# Shaping a minibinder against a Micrococcales phosphopantetheinyl transferase domain

The target surface covered by this binder runs from a largely hydrophobic patch, across a strip of charged side chains, to loops with exposed backbone. It belongs to a 4'-phosphopantetheinyl transferase domain-containing protein from Micrococcales. The 63-residue minibinder meets it mainly through its first helix, the end of its second helix and the loop that follows. All structures and binding outcomes here are computed predictions, not measurements.

Target sequence: MSLLVLPAPAGTTTPAALLAAVLRDAGVPGVGAEARVVRRCVTCGEPGHGKPEVPAALAAGWHVSLAHTATWLVVAASDGGPVGVDVEQVAAVAAHPVADVLLSPDERAAGHLEDAAALTRTWVRKEALLKATGHGLAVPPSSVTLRAPGGDPGLLVWDVPDAAVPRPVAWSETTLGDGDRLALVTAVALAPS

Starting binder: GIDREYLYIYAYFWIGEIPDIKTEEDIQKVIDKVVDKLAEYNVPRKELEEKLYEVILEIREER

A model of the two together, with the target as the first chain:
């Protein structure tokens, strides 16, 4: 199982071009300068939103995800199972009290509130996981309990009725930029169901 | 459905990037940014846009 993550500054490239670049880095054949991305919402069936796929890459077993802020575009690719990626700027999270929406009760006592960076790491870890499962925000983030942000990521509690417990098998975490532009990235790949 | 407070947080992120929310076009710009940020989520687009419109008006009135 490979998990590749490729960032770019916002405005320097497009999602289709950056997805093509990460898929070429993965060795996926026949990927040109821009990936052909399709989306379909599993809730309403309409095209144009939903988890992205690149059909040529998916035929070779590659899944994709993308995320952005005002300053960063990030893509991820994984073979063998679904992937999710998220990026958020620490300053943006610090400016808004997200904890009540984000955290399970156990997480409030476990270092997730230590500082803005810790809270941001928990935010991007949950966003990446919920993108990988295909649930997105249809699942309240407070239903998910993760390991403390100062160490390796891990799923501790999945309190989501009617959904199988996801099996994360690879994580990638990094930091982009500095100062007021400091952003945290988490990507996660799941075992196939 | 998506938690209304969660949408408020994302709308708030993008309103700061648009210094003056006066017209329907300005509101739609914020909606478009948030919809694009949440594009991977399996929420019907119309429902998301309608909830965002209400949230953005609320934030504007508070500023």
């Amino acid at each position: 199982m490979s998990l590749l993550v490729l960032p770019a500054p916002a405005g320097t490239t497009t999602p289709a071009a950056l997805l093509a670049a990460v898929l070429r880095d993965a060795g996926v054949p026949g990927v040109g300068a821009e990936a052909r991305v399709v989306r379909r919402c599993v809730t309403c069936g309409e095209p144009g939103h939903g988890k992205p796929e690149v059909p040529a890459a998916l035929a070779a077993g590659w899944h994709v995800s993308l995320a952005h802020t005002a300053t960063w575009l990030v893509v991820a690719a994984s073979d063998g199972g679904p992937v999710g990626v998220d990026v958020e700027q620490v300053a943006a999270v610090a400016a808004h009290p997200v904890a009540d929406v984000l955290l399970s009760p156990d997480e409030r006592a476990a270092g997730h509130l230590e500082d803005a960076a810790a809270l941001t790491r928990t935010w991007v870890r949950k966003e990446a996981l919920l993108k990988a499962t295909g649930h997105g925000l249809a699942v309240p983030p407070s239903s998910v309990t993760l390991r403390a942000p100062g160490g390796d990521p891990g799923l501790l509690v999945w309190d989501v009725p009617d959904a199988a417990v996801p099996r994360p098998v690879a994580w990638s975490e990094t930091t982009l930029g500095d100062g007021d532009r400091l952003a945290l990235v988490t990507a996660v790949a799941l075992a196939p169901s | 459905g998506i938690d209304r407070e969660y949408l408020y947080i994302y709308a708030y992120f993008w309103i700061g990037e648009i210094p003056d929310i006066k017209t329907e076009e300005d509101i739609q710009k914020v909606i478009d940014k948030v919809v694009d940020k949440l594009a991977e989520y399996n929420v019907p687009r119309k429902e998301l846009e309608e909830k965002l419109y209400e949230v953005i008006l609320e934030i504007r009135e508070e500023r």

Each variant is made from the running best and compared with it. Substitutions always refer to the binder.

## The first helix and the loop after the second

The first variant, Tyr12Asp in the first helix, is predicted to leave binding about the same. The tyrosine rests against target His96, and aspartate keeps that contact while adding a hydrogen bond. A large ring therefore seems dispensable here, and the new bond brings no net gain. The starting design remains the running best.

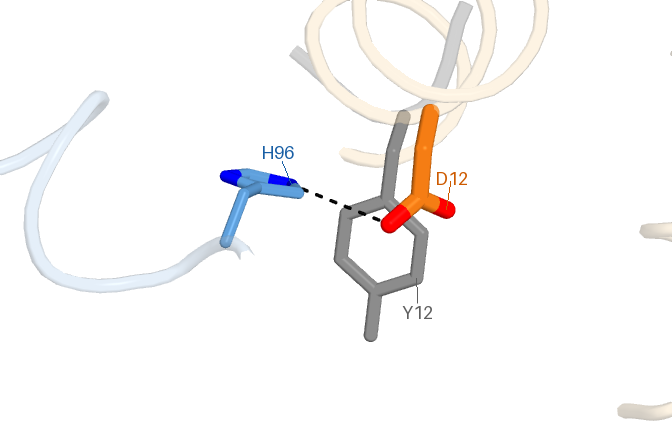
Tyr12Asp beside target His96, with the old side chain in gray, the new one in orange and the target in blue. In every panel, a dashed line is a polar contact in that particular model; the text follows the consensus of the predictions, so the two can differ.

Pairing Ile2His, near the N-terminus, with Tyr41Phe, in the loop after the second helix, is about even by the score. Position 2 trades a glancing contact with target Leu137 for one with Val101. Phenylalanine lacks the hydroxyl that bonds to target Glu127, but still lies against target Lys131 and Gly136. The ring may be enough in this setting. Neither substitution is kept.

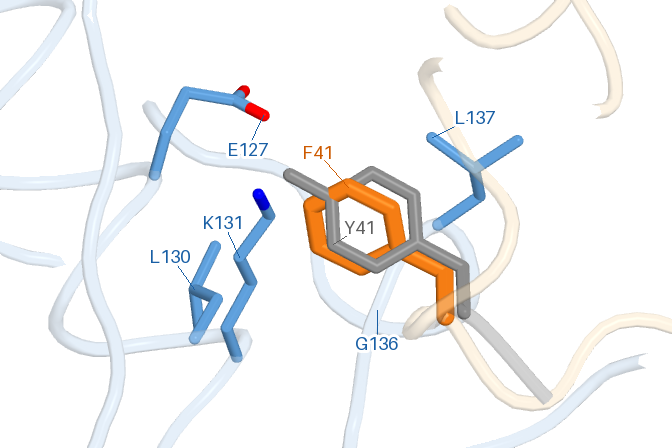
Tyr41Phe among target Glu127, Leu130, Lys131, Gly136 and Leu137.

Ala39Lys, just past the second helix, is predicted to improve binding. Alanine offers only a backbone hydrogen bond to target Gly50. Lysine preserves it and also reaches target Arg39 and His49. Its long hydrocarbon stem plausibly adds enough packing to outweigh the nearness of two positive charges. This variant becomes the running best.

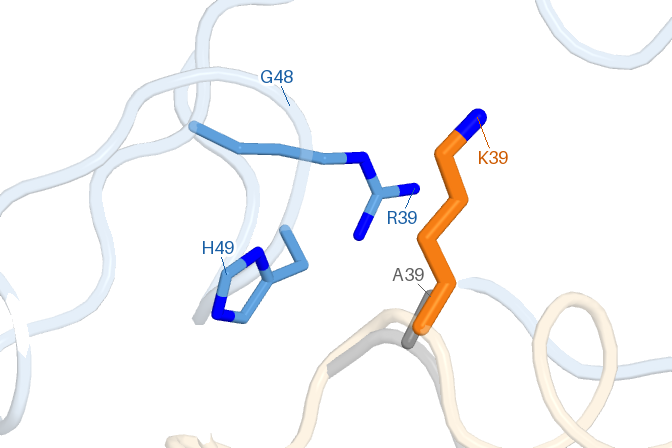
Ala39Lys near target Arg39, Gly48 and His49.

Together, Glu17Arg in the first helix and Asn42Thr in the loop are expected to reduce affinity. Glutamate sits against target Ala70, which arginine only grazes, and nearby binder Trp14 loses touch with target Thr69 and Ala70. Threonine retains most of asparagine's contacts but drops the hydrogen bond to the backbone of target Val42. Either site could be responsible, and both substitutions are discarded.

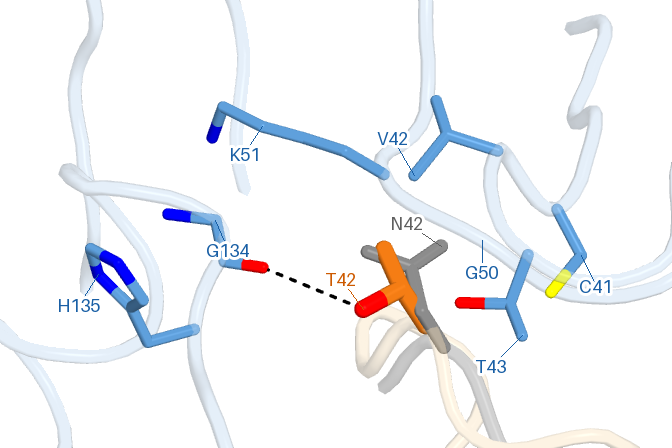
Asn42Thr with target Val42, Thr43, Lys51 and Gly134.

Shortening a loop side chain with Glu40Asp is expected to enhance affinity. Glutamate extends to target Ser65 and Lys131, hydrogen bonding to the serine and to the backbone of target Leu66. Aspartate gives these up and forms a salt bridge with target Arg39, while keeping the backbone bond to target Lys51.

Next door, binder Tyr41 gains a backbone bond to target Gly50, and farther away binder Phe13 gains contact with target Val98 and Trp123. The shorter acid may let the binder seat more comfortably, even though binder Asp36 lets go of target His68. Asp40 joins Lys39 in the running best.

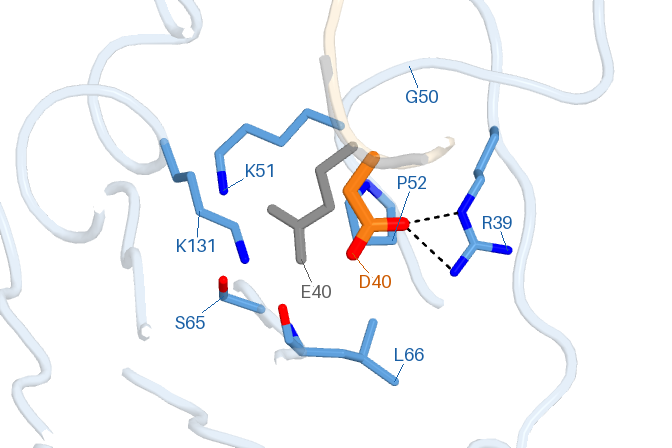
Glu40Asp amid target Arg39, Lys51, Pro52, Ser65, Leu66 and Lys131.

The loop variant combining Lys39Asp and Asn42Gly is far inferior by the score. Aspartate replaces the like-charge pairing at target Arg39 with a salt bridge, which looks attractive on paper. Glycine, however, forfeits asparagine's hydrogen bonds to the backbone of target Val42, Lys51 and Gly134, and binder Tyr41 loses its bond to target Gly50. A looser, less anchored loop is a reasonable explanation, though the two effects cannot be separated. The running best stands.

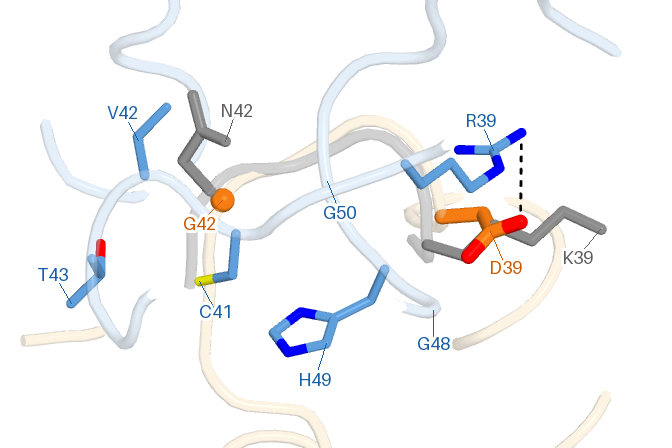
Lys39Asp and Asn42Gly alongside target Arg39, Val42, Thr43 and Gly50.

## The N-terminus and the aromatic side chains

Asp3Gly in the N-terminal loop, made with Tyr12Arg, is predicted to impair binding. Binder Asp3 touches target Pro140 and shares a backbone hydrogen bond with target Leu137, whereas glycine merely brushes that leucine. Arginine keeps tyrosine's contact with target His96. The visible loss is mainly at position 3, where glycine may add too much flexibility, but arginine could contribute too. Neither is carried forward.

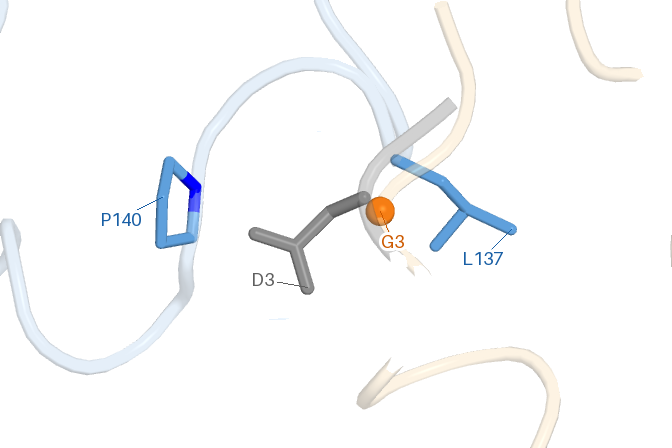
Asp3Gly next to target Leu137 and Pro140.

Ile2Val with Asn42Ser is expected to reduce affinity. Valine makes fuller contact with target Leu137 than isoleucine does. Serine still bonds to the backbone of target Val42, but no longer to that of Lys51 or Gly134. A short hydroxyl side chain probably cannot bridge these target loops as an amide can, although the valine may also carry a cost. The pair is set aside.

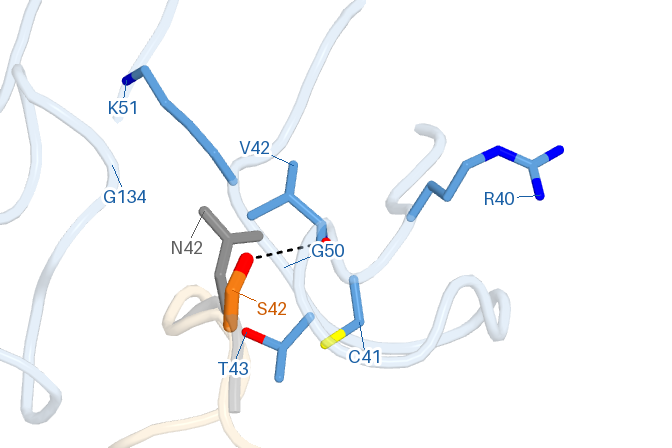
Asn42Ser with target Cys41, Val42, Thr43, Lys51 and Gly134.

With Phe13Arg in the first helix, predicted binding is essentially unchanged. Phenylalanine nestles among target Val93, His96, Val98 and Trp123. Arginine keeps only the histidine contact and forms a salt bridge with target Glu88. This position borders both hydrophobic and charged surface, so one kind of interaction may compensate for the other. The running best retains Phe13.

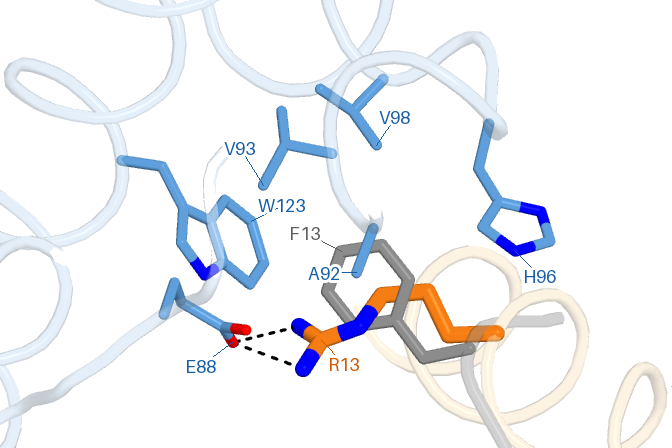
Phe13Arg surrounded by target Glu88, Val93, His96, Val98 and Trp123.

A variant carrying Tyr12His and Tyr41Phe is superior by the score. Histidine stays against target His96 and adds a hydrogen bond to it. Phenylalanine loses tyrosine's bond to target Glu127 and its contact with Lys131, but remains on target Gly136 and Leu137. Elsewhere, binder Tyr6 picks up target Leu130, and binder Ile9 picks up target Pro97.

Closer seating of the first helix may explain the gain. The new hydrogen bond alone is a weak explanation, since aspartate at position 12 also makes one without benefit. Neither substitution is isolated here, and both enter the running best.

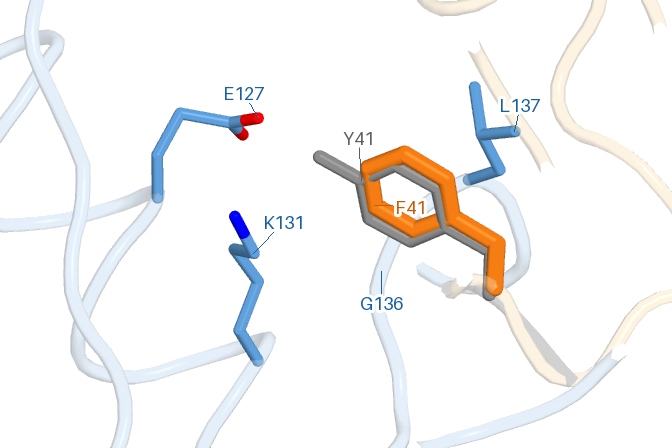
Tyr41Phe beside target Glu127, Lys131, Gly136 and Leu137.

Trp14Lys in the first helix, combined with the reversal Asp40Glu, is predicted to impair binding severely. Tryptophan lightly touches target His68 and Thr69, while lysine finds no lasting partner. Glutamate returns to target Ser65 and Leu66 and pairs with target Lys51 in place of Arg39. The result agrees with the earlier preference for aspartate at position 40, though removing the tryptophan may add to the penalty. Both substitutions are dropped.

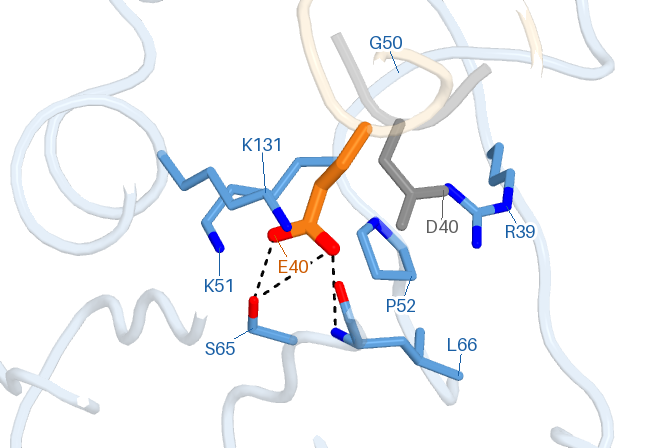
Asp40Glu among target Arg39, Lys51, Ser65, Leu66 and Lys131.

On its own, Asp3Glu is expected to reduce affinity sharply. The charge is the same and the contact with target Pro140 survives, but the backbone hydrogen bond to target Leu137 disappears, as it does with glycine. Binder Ile9 also loses target Pro97. Aspartate often stabilizes the start of a helix, and it may hold this backbone in a shape that neither replacement supports. Asp3 stays.

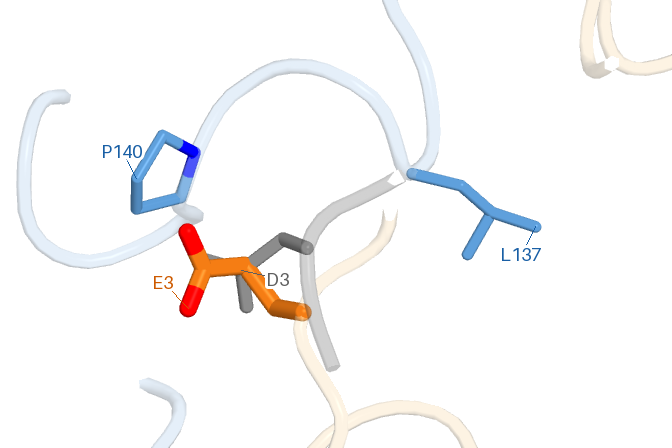
Asp3Glu facing target Leu137 and Pro140.

Ile2Leu, an exchange of isomers, is far inferior by the score. Leucine presses against target Leu137, which isoleucine only skims. Meanwhile binder Asp3 loses its backbone bond to that same residue, and binder Tyr6 loses target Leu130 and Gly136. Closer contact at position 2 seems to come at the expense of more useful interactions nearby, and Ile2 is retained.

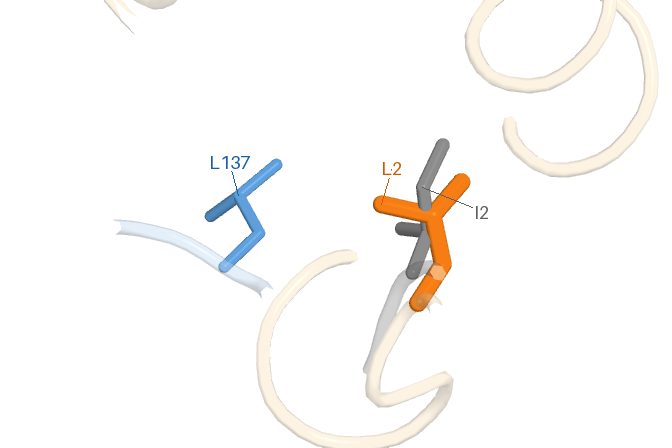
Ile2Leu next to target Leu137.

## The charged residues of the interface

Lys37Ala at the end of the second helix, together with Asp40Ser, is predicted to impair binding greatly. Binder Lys37 lies against target His68, and binder Asp40 engages target Arg39, Lys51 and Pro52. In the variant, the binder is modelled in a different orientation, with alanine against target Leu137 and serine lacking any stable contact. Losing the aspartate anchor may encourage the shift, but so broad a change cannot be assigned to one residue. The running best is unchanged.

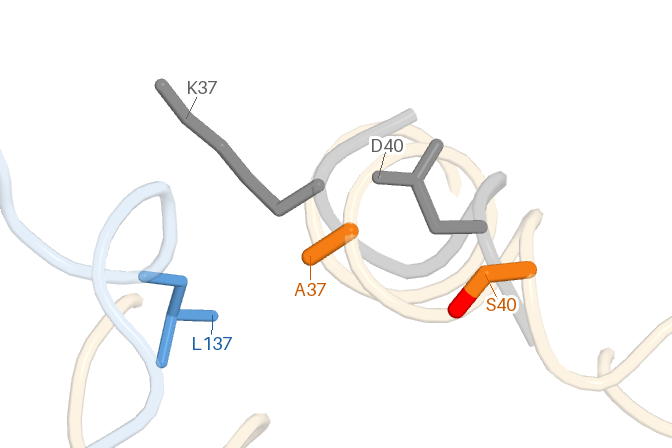
Lys37Ala and Asp40Ser with target Leu137, the old binder overlaid on the new binding orientation.

Tyr10Lys in the first helix, with the reversal Phe41Tyr, is expected to enhance affinity. Tyrosine at position 10 hydrogen bonds to target Glu127. Lysine forms a salt bridge there instead, while keeping the contacts with target Trp123 and Leu137. The restored binder Tyr41 again bonds to target Glu127 and touches Lys131. A positive charge and a hydroxyl may suit this target carboxylate well as a pair, though their separate contributions are unknown. Both are kept.

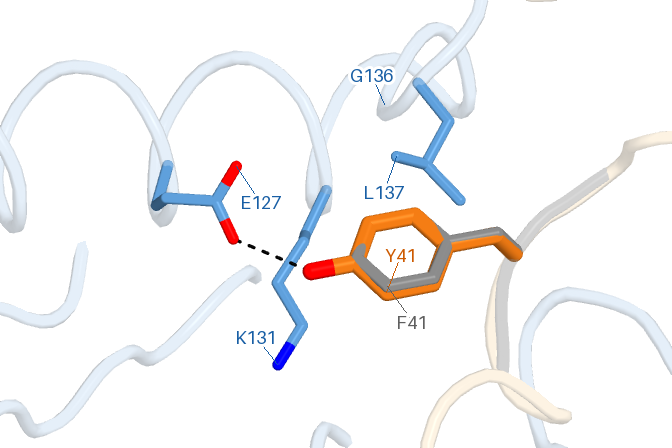
Phe41Tyr with target Glu127, Lys131, Gly136 and Leu137.

## The interface as a whole

That variant is the best overall. It is far superior to the start by the score, and its interface is predicted with confidence. It carries Tyr10Lys, Tyr12His, Ala39Lys and Glu40Asp, with position 41 back at its original tyrosine.

Final binder: GIDREYLYIKAHFWIGEIPDIKTEEDIQKVIDKVVDKLKDYNVPRKELEEKLYEVILEIREER

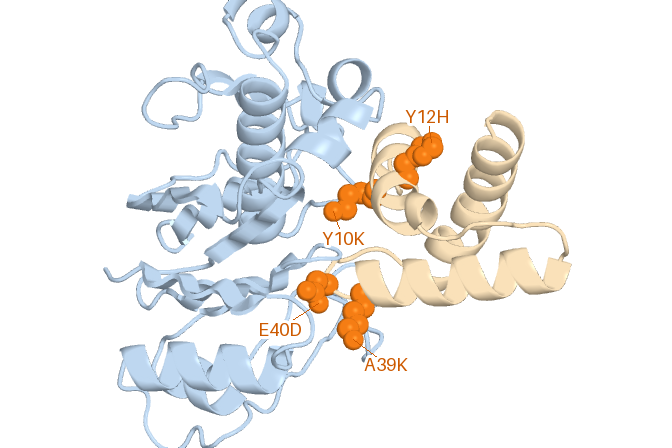
The final complex, with the target in pale blue, the binder in pale orange and the side chains that differ from the start as orange spheres.

Along the first helix, the predictions favor a design in which binder Tyr6, Ile9 and Phe13 cover the hydrophobic surface around target Trp123, although position 13 also accepts arginine. Target Glu127 is best served by the combination of binder Lys10 and the hydroxyls of Tyr6 and Tyr41. Binder position 12 is more permissive, with histidine providing both packing and a hydrogen bond to target His96.

In the loop after the second helix, the predictions favor side chains that support close pairing with the target's backbone. That means a long lysine over alanine at position 39, a short acid at 40 to meet target Arg39, an aromatic ring at 41 and asparagine's bridging amide at 42. At the N-terminus, they favor binder Ile2 and Asp3, with the backbone bond to target Leu137 intact.

The clearest substitutions to avoid are the seemingly conservative Ile2Leu and Asp3Glu, along with a return to glutamate at position 40. Replacing binder Asn42, Trp14, Glu17 or Lys37 also calls for caution, though that evidence comes only from paired substitutions. On this target, predicted affinity appears to depend more on side chains of suitable length and shape than on simply adding contacts or matching charges.